# Minibinder mutations against a Microbacterium DUF559 protein

The target is a DUF559 domain-containing protein from Microbacterium.

Target sequence: MHRRATEEPALNVLFHVARCLPPVDALTIWEAAVRREAVDIDVLARVRWRSRAADDLTVCVSGRSDSGPETAFVSLMRGIGVEVRQQVWVDGHPLDAMIGECLGIQIDGFAHHSAAKDRRRDIRADARLALRGYTVLRFDVQQVLHDPRYVEQTVQVAIAQGLHRHRTQG

Starting binder: SIKEEYVEALKELLEEMKEKGIKEPLFVMLDGKFFKVTEENIDKIRKLIKKAKNIHIAPFFPSEKQEEKIEEYYEKVLKEQ

Predicted starting complex, target first:
């Protein structure tokens, strides 16, 4: 479980943070460490943490679509035969993904959406899109990485109910 | 709280729908189950939201057939719990 080869004090602190704090708080600290250059992001990516929590945080801070939570979501969708478009804009509102015509997906990073003000803004944005016929399924990183069945089932239920198609069909 | 923000957003939606003459139903999905949201049942929806782990605001369903499918699915999910 512990890394025997981890000798840098910063890596040891990040490992402890990953195991001991709630994921949102841990991500905040990890992002700050990378932003302040206390640890190199490429070094983080190569560390064998032997910890699910630390591996999740590594994925989150890498920031790449091919290695981030959005990529993990796309992989889940491919596994159930659901076609997904990434980084779609609806009336000036960016969505991480879109399924069909109007089933939007947002994947919340823990730190970006931990503040109550940011959460209120996101909820209201989702509600405003509902008036335009869009359903937004909002998942967090932990759900995508560690509760993939819930993510898959929620999308499948939404598709089964037709939430991915516009009401009028044309 | 976050859950109260969902309740406030639903209330704002209902008010705006009323102002715009939107007569289609509004739904909220709670832990994979759909619940119709109205001015009459908002207090009941609040209680359900407080218990839910996962909350998604869903738009109007466009047809009677889709409403029947939701009711059938909903009954199935509730009985499995």
């Amino acid at each position: 479980m512990h890394r025997r080869a981890t000798e840098e004090p910063a890596l040891n602190v990040l490992f402890h943070v990953a195991r001991c704090l709630p994921p949102v708080d841990a991500l905040t600290i990890w992002e700050a460490a990378v932003r302040r250059e206390a640890v190199d992001i490429d070094v983080l990516a190569r560390v064998r943490w032997r910890s699910r929590a630390a591996d999740d945080l590594t994925v989150c801070v890498s920031g790449r679509s091919d290695s981030g939570p959005e990529t993990a979501f796309v992989s889940l969708m491919r596994g159930i035969g659901v076609e997904v478009r990434q980084q779609v804009w609806v009336d000036g509102h960016p969505l991480d993904a879109m399924i069909g015509e109007c089933l939007g997906i947002q994947i919340d990073g823990f730190a970006h959406h931990s503040a109550a003000k940011d959460r209120r803004r996101d909820i209201r944005a989702d509600a405003r899109l509902a008036l335009r016929g869009y359903t937004v399924l909002r998942f967090d990183v932990q759900q995508v990485l560690h509760d993939p069945r819930y993510v898959e089932q929620t999308v499948q239920v939404a598709i089964a109910q037709g939430l991915h198609r516009h009401r009028t069909q044309g | 709280s976050i859950k109260e923000e969902y309740v406030e957003a639903l209330k704002e939606l209902l008010e705006e729908m009323k102002e715009k003459g939107i007569k289609e139903p509004l739904f909220v999905m709670l832990d994979g189950k759909f619940f119709k949201v109205t001015e009459e049942n908002i207090d009941k929806i609040r209680k359900l939201i407080k218990k839910a782990k996962n909350i998604h605001i869903a738009p109007f369903f466009p047809s009677e057939k889709q409403e029947e499918k939701i009711e059938e699915y909903y009954e199935k999910v509730l009985k499995e719990q």

The structures and all effects on binding are a prediction model's estimates, and none was measured.

## Helix 3 and the end of strand 3

The first variant, Q66R in the binder's helix 3, ranked worse than the starting design, which served as the template. Q66 had only grazed target Q161, and with arginine the complex could not be modelled confidently. Added positive charge may suit this arginine-rich target poorly, but so faint a contact explains little.

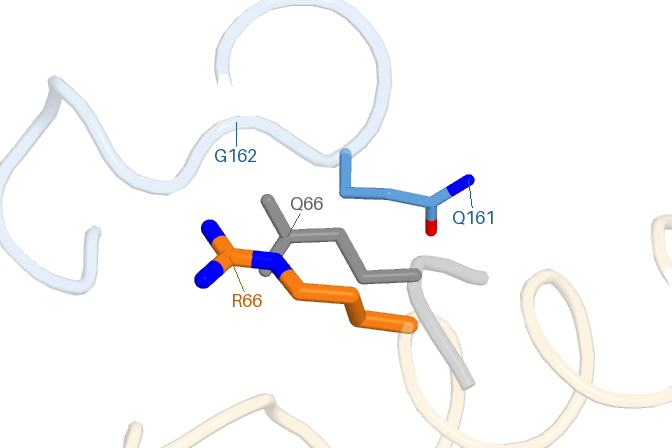
Q66R near target Q161 and G162, with the old side chain gray, the new one orange and target residues blue. These views use one predicted model apiece and draw its polar contacts as dashes; the text follows the consensus of the predictions, so the two can differ.

F61M, in strand 3, was also predicted to bind worse. F61 had made a backbone hydrogen bond to target R167, and the variant had no reliable placement. Methionine has the same backbone groups, so the ring may have helped hold the strand in position.

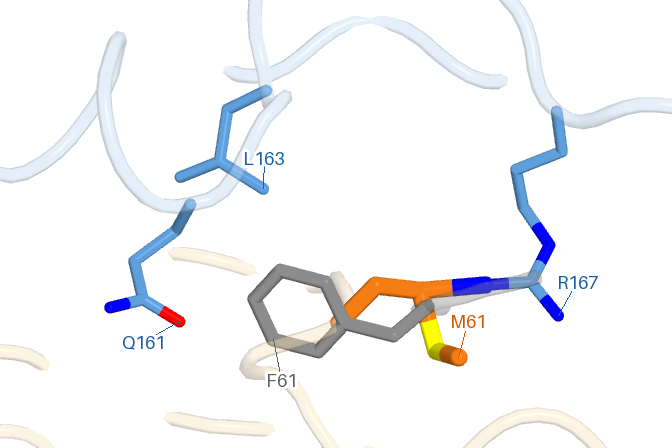
F61M with target Q161, L163 and R167.

With P62E in the adjoining loop, the ranking stayed about the same. Glutamate, like proline, just brushed target R167 and formed no salt bridge. The binder's F61 lost its hydrogen bond to R167 at no evident cost.

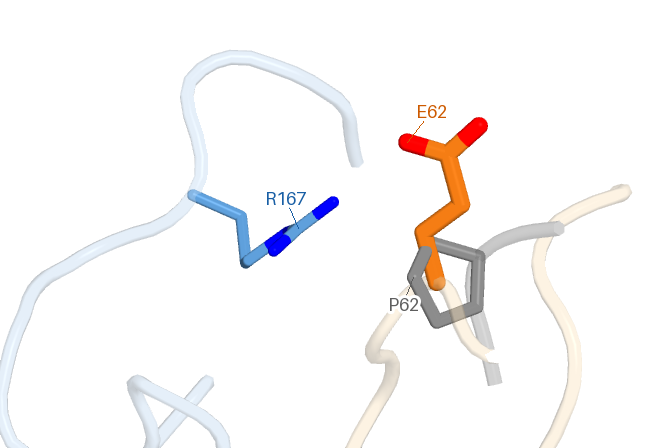
P62E near target R167, with the old binder overlaid on the new pose.

Y73F, in helix 3, ranked worse and left the binding mode uncertain. The tyrosine had no consistent contact with the target, so the contacts don't show why removing its hydroxyl mattered.

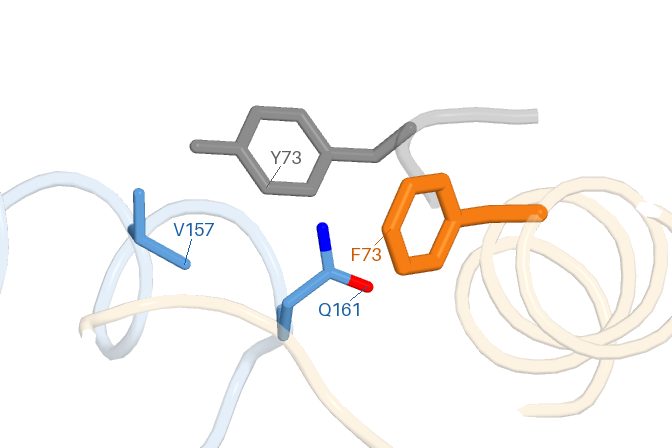
Y73F near target V157 and Q161, overlaid on the template's pose.

## Helix 1 and the loop before strand 3

Combining I2Y, N54T, H56R and P59L gave a variant predicted to bind far worse, with no dependable pose. In the template, I2 had rested against target R119, and P59 against target A130 and G133 through T135. The loop residues N54 and H56 had hydrogen-bonded to target Q143, Y150 and the R138 backbone. With so much disturbed at once, no single mutation could be blamed.

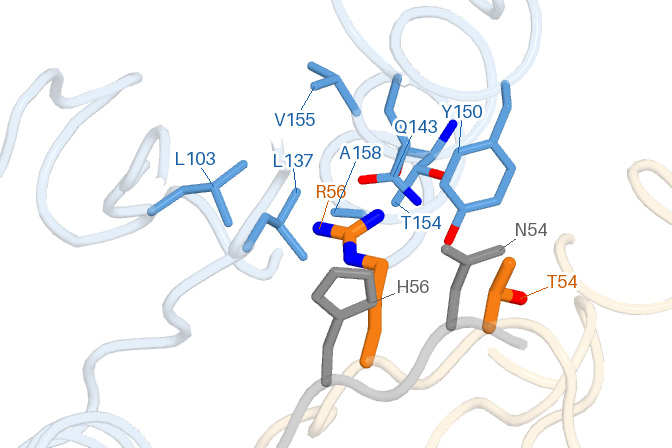
H56R and N54T near target L137, Q143 and Y150, overlaid on the template's pose.

E16N, in helix 1, ranked worse. The glutamate had formed a salt bridge with target R128 and lain against target L131. Asparagine is shorter and neutral, so it plausibly served neither role well, though the model found no convincing pose to confirm this.

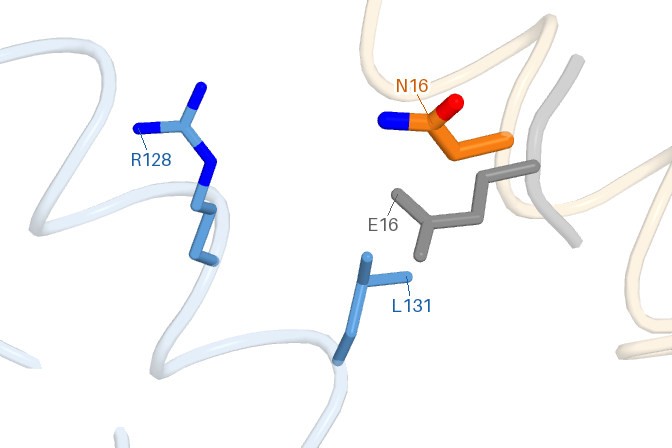
E16N with target R128 and L131.

Next came E12R, E16D, F34A and Q66F, together predicted to bind worse and lacking a trustworthy pose. E12R put a positive charge where a salt bridge to target R124 had been, and E16D shortened the partner of target R128. F34A removed a strand 2 ring that had covered target V157, Q161 and L163, while Q66F added bulk at a marginal contact. Any of these could have contributed.

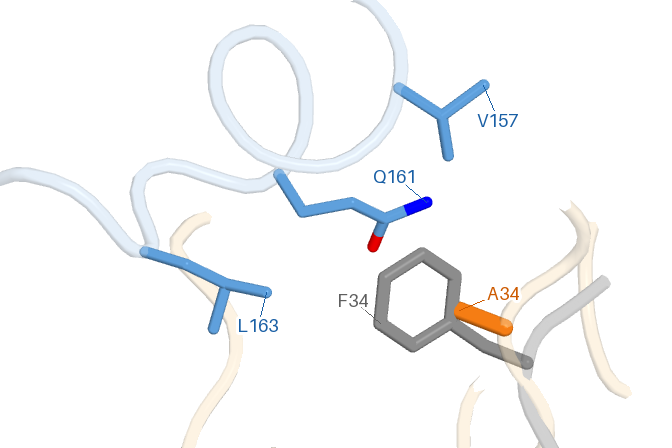
F34A with target V157, Q161 and L163.

H56Q alone left predicted binding essentially unchanged. Glutamine kept the histidine's contact with target L137 and its hydrogen bond to the target's R138 backbone. The bond to target Y150 and the packing against R138 disappeared, as did P59's contact with target Y134. Those interactions were apparently dispensable here.

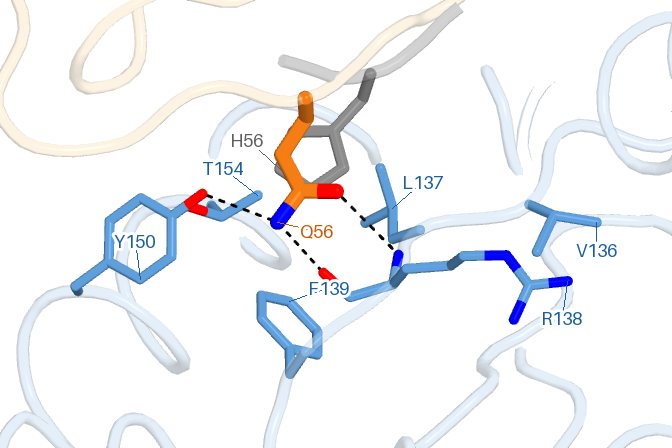
H56Q with target L137, R138 and Y150.

## Helix 1 and outlying positions

A variant carrying E12D, E39K, P62V and E64P ranked better and became the template. Aspartate preserved the salt bridge to target R124, V62 lightly touched target L163 and R167, and positions 39 and 64 made no lasting contact before or after.

Elsewhere, H56 gained hydrogen bonds to target Q143 and, backbone to backbone, to target R138, while I57 replaced H56 against target L137. E5 lost its salt bridge to target R120, and N54 its bond to Q143. The benefit may have come from this reseating, but it could not be assigned to one mutation.

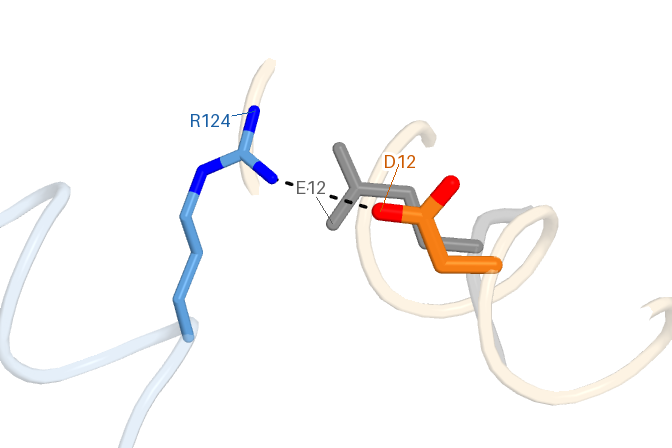
E12D with target R124.

I2V with L13M, both in helix 1, was predicted to bind far worse and could not be placed with confidence. I2 had leaned on target R119 and I123, and L13 on target A127 and L131. Shortening one side chain and making the other more flexible may have loosened the helix's hydrophobic fit.

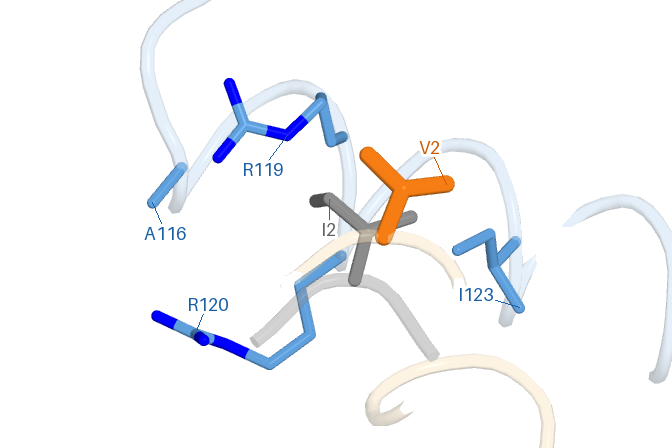
I2V with target R119, R120 and I123.

K20R with Y74N ranked far better, and both were carried forward. Neither original residue had held a steady contact, nor did N74. R20 reached target L131, though it also came close to the like charge of target R128, and the binder's Q66 gained a hydrogen bond to the target's R165 backbone. Extra packing may have outweighed the repulsion, but Y74N could also have acted through the binder's fold.

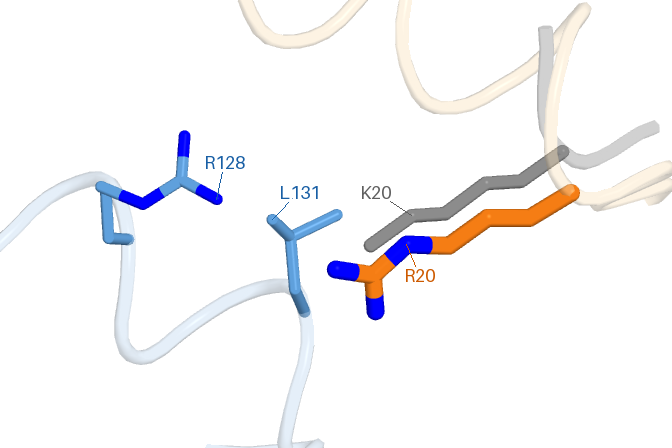
K20R with target R128 and L131.

## Strand 3 and its neighbours

F60I, in strand 3, was predicted to bind far worse. The phenylalanine had nestled against target T135 and L163, whereas isoleucine only skimmed target A130. H56 lost its backbone pairing with target R138, and I2 and I57 lost packing. New contacts from F34, N54 and H56 did not compensate, suggesting that the ring anchored more than its immediate surroundings.

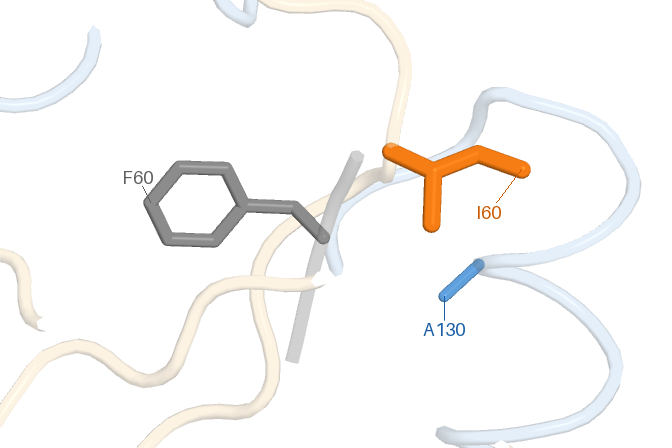
F60I near target A130, with the old binder overlaid on the new pose.

Pairing M29I with F60T likewise ranked far worse, this time without a credible pose. M29, in strand 1, had touched target V157. Losing the F60 ring could account for the result, given the previous variant, so the effect of M29I remained unknown.

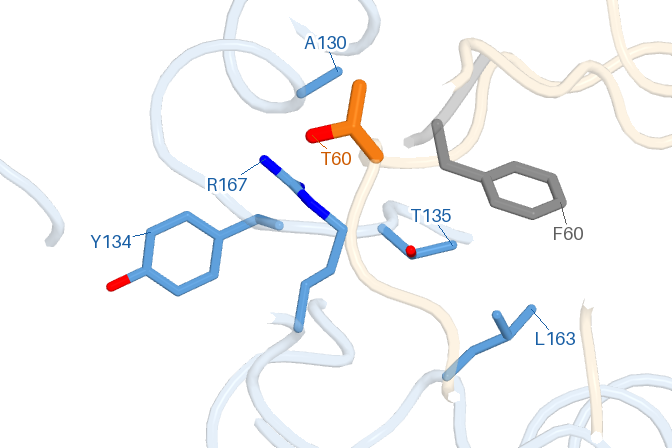
F60T near target T135 and L163, overlaid on the template's pose.

Predicted binding was better with P59M, which joined the template. By this stage the proline had been resting on target A127, and the longer methionine reached target D126 as well. M29 gained contact with target T154, and N54 hydrogen-bonded to target Q143 and Y150. In exchange, H56 lost its backbone pairing, and I57 and A58 lost contacts. Methionine probably filled the space beside the target helix more fully.

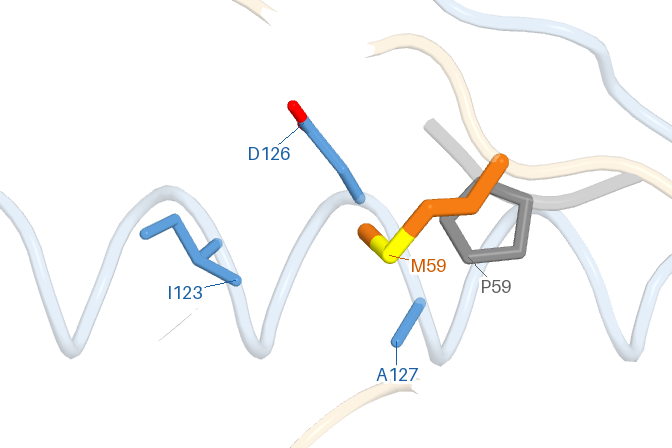
P59M with target I123, D126 and A127.

## The helix 1 face, position 56 and strand 3

E8L with D12Q ranked about level with the template, which was retained. E8 had been at the fringe of target R124 and D12 had formed a salt bridge with it, while neither replacement held a contact. That bridge therefore seemed optional, perhaps because exposed ion pairs gain little over contact with water.

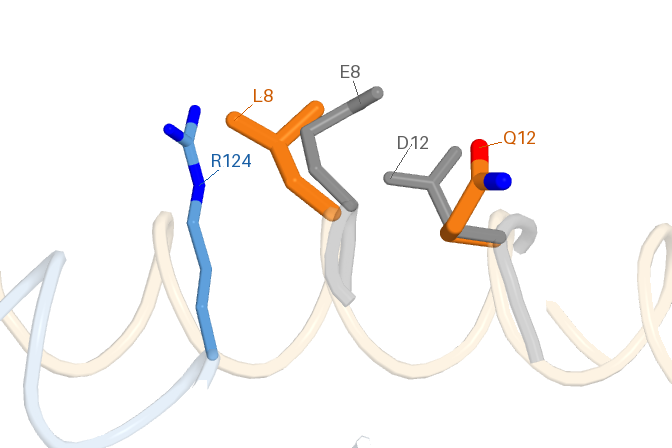
D12Q and E8L with target R124.

L13H was predicted to bind far worse, and no well-defined complex emerged. Leucine had sat against target A127 and L131, a nonpolar patch that offers histidine's polar ring little to bond with. Together with the earlier variant containing L13M, this suggested that both shape and hydrophobicity mattered.

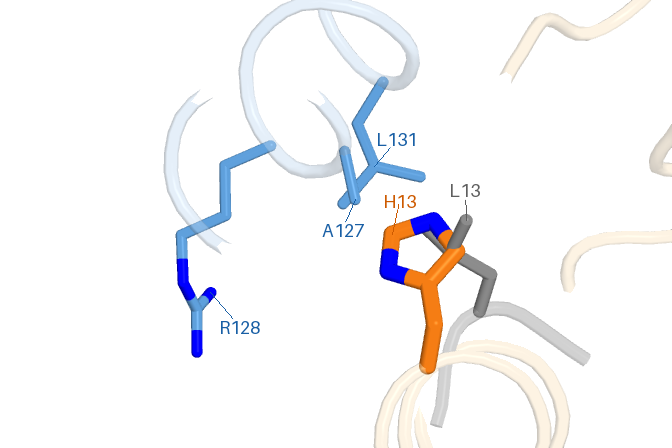
L13H with target A127, R128 and L131.

H56I combined with F60I ranked far worse, with an uncertain pose. H56 had been lying against target R138 and F139, and F60 against target T135 and L163. Since F60I had already been very costly alone, this said little about isoleucine at 56.

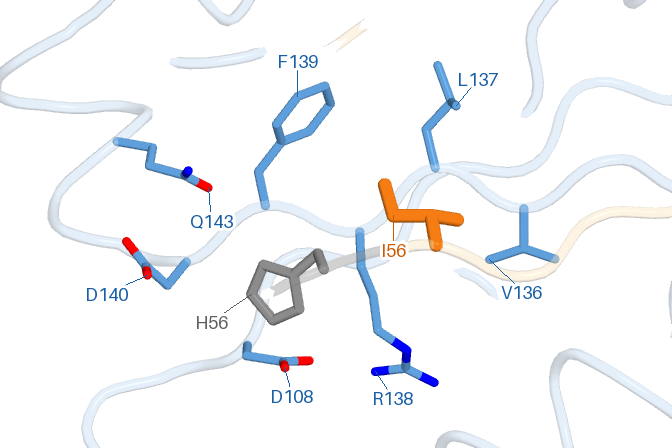
H56I near target L137, R138 and F139, overlaid on the template's pose.

F60Y, which added only a hydroxyl, was predicted to bind far worse. The pose shifted, and tyrosine kept no stable contact where phenylalanine had met target T135 and L163. I2, M29 and H56 lost packing, although F34 and H56 found other contacts. The site probably had no room or partner for the hydroxyl, so an aromatic ring alone was not enough.

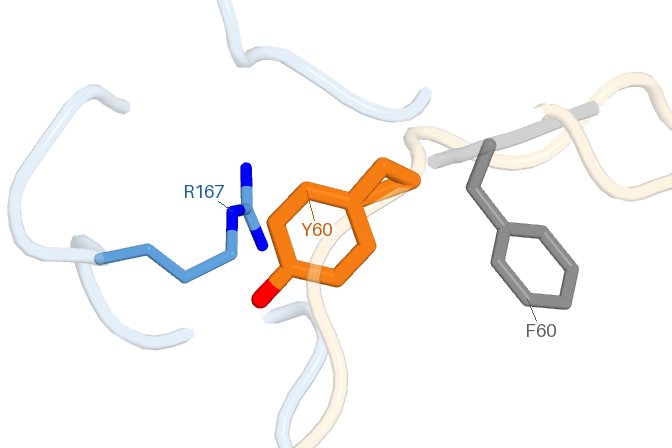
F60Y near target R167, with the old binder overlaid on the new pose.

## What the target wants from a binder

The best design was the template established by P59M, which also carried E12D, K20R, E39K, P62V, E64P and Y74N. It ranked far better than the start and had a confidently modelled interface.

Final binder: SIKEEYVEALKDLLEEMKERGIKEPLFVMLDGKFFKVTKENIDKIRKLIKKAKNIHIAMFFVSPKQEEKIEEYNEKVLKEQ

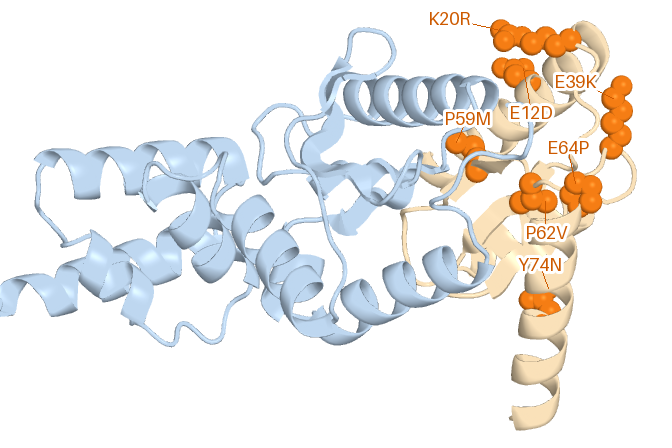
The final complex, with the target pale blue, the binder pale orange and side chains that differ from the start as orange spheres.

The predictions favored well-fitted hydrophobic side chains at the centre: phenylalanine at binder position 60 against target T135 and L163, leucine at 13 against target A127 and L131, and methionine at 59 against target D126 and A127. They also favored keeping E16 and F61, both beside target L131 in the final model, and Y73 against target V157 and Q161. The binder's I2, M29, F34 and N54 contributed contacts but were never mutated alone.

The polar edge looked more forgiving, tolerating glutamine at 56, glutamate at 62 and loss of the salt bridge to target R124. R20 and N74 were favored as a pair. The predictions argued against arginine at 66, and most strongly against a polar ring at 13 or replacing F60, even with tyrosine.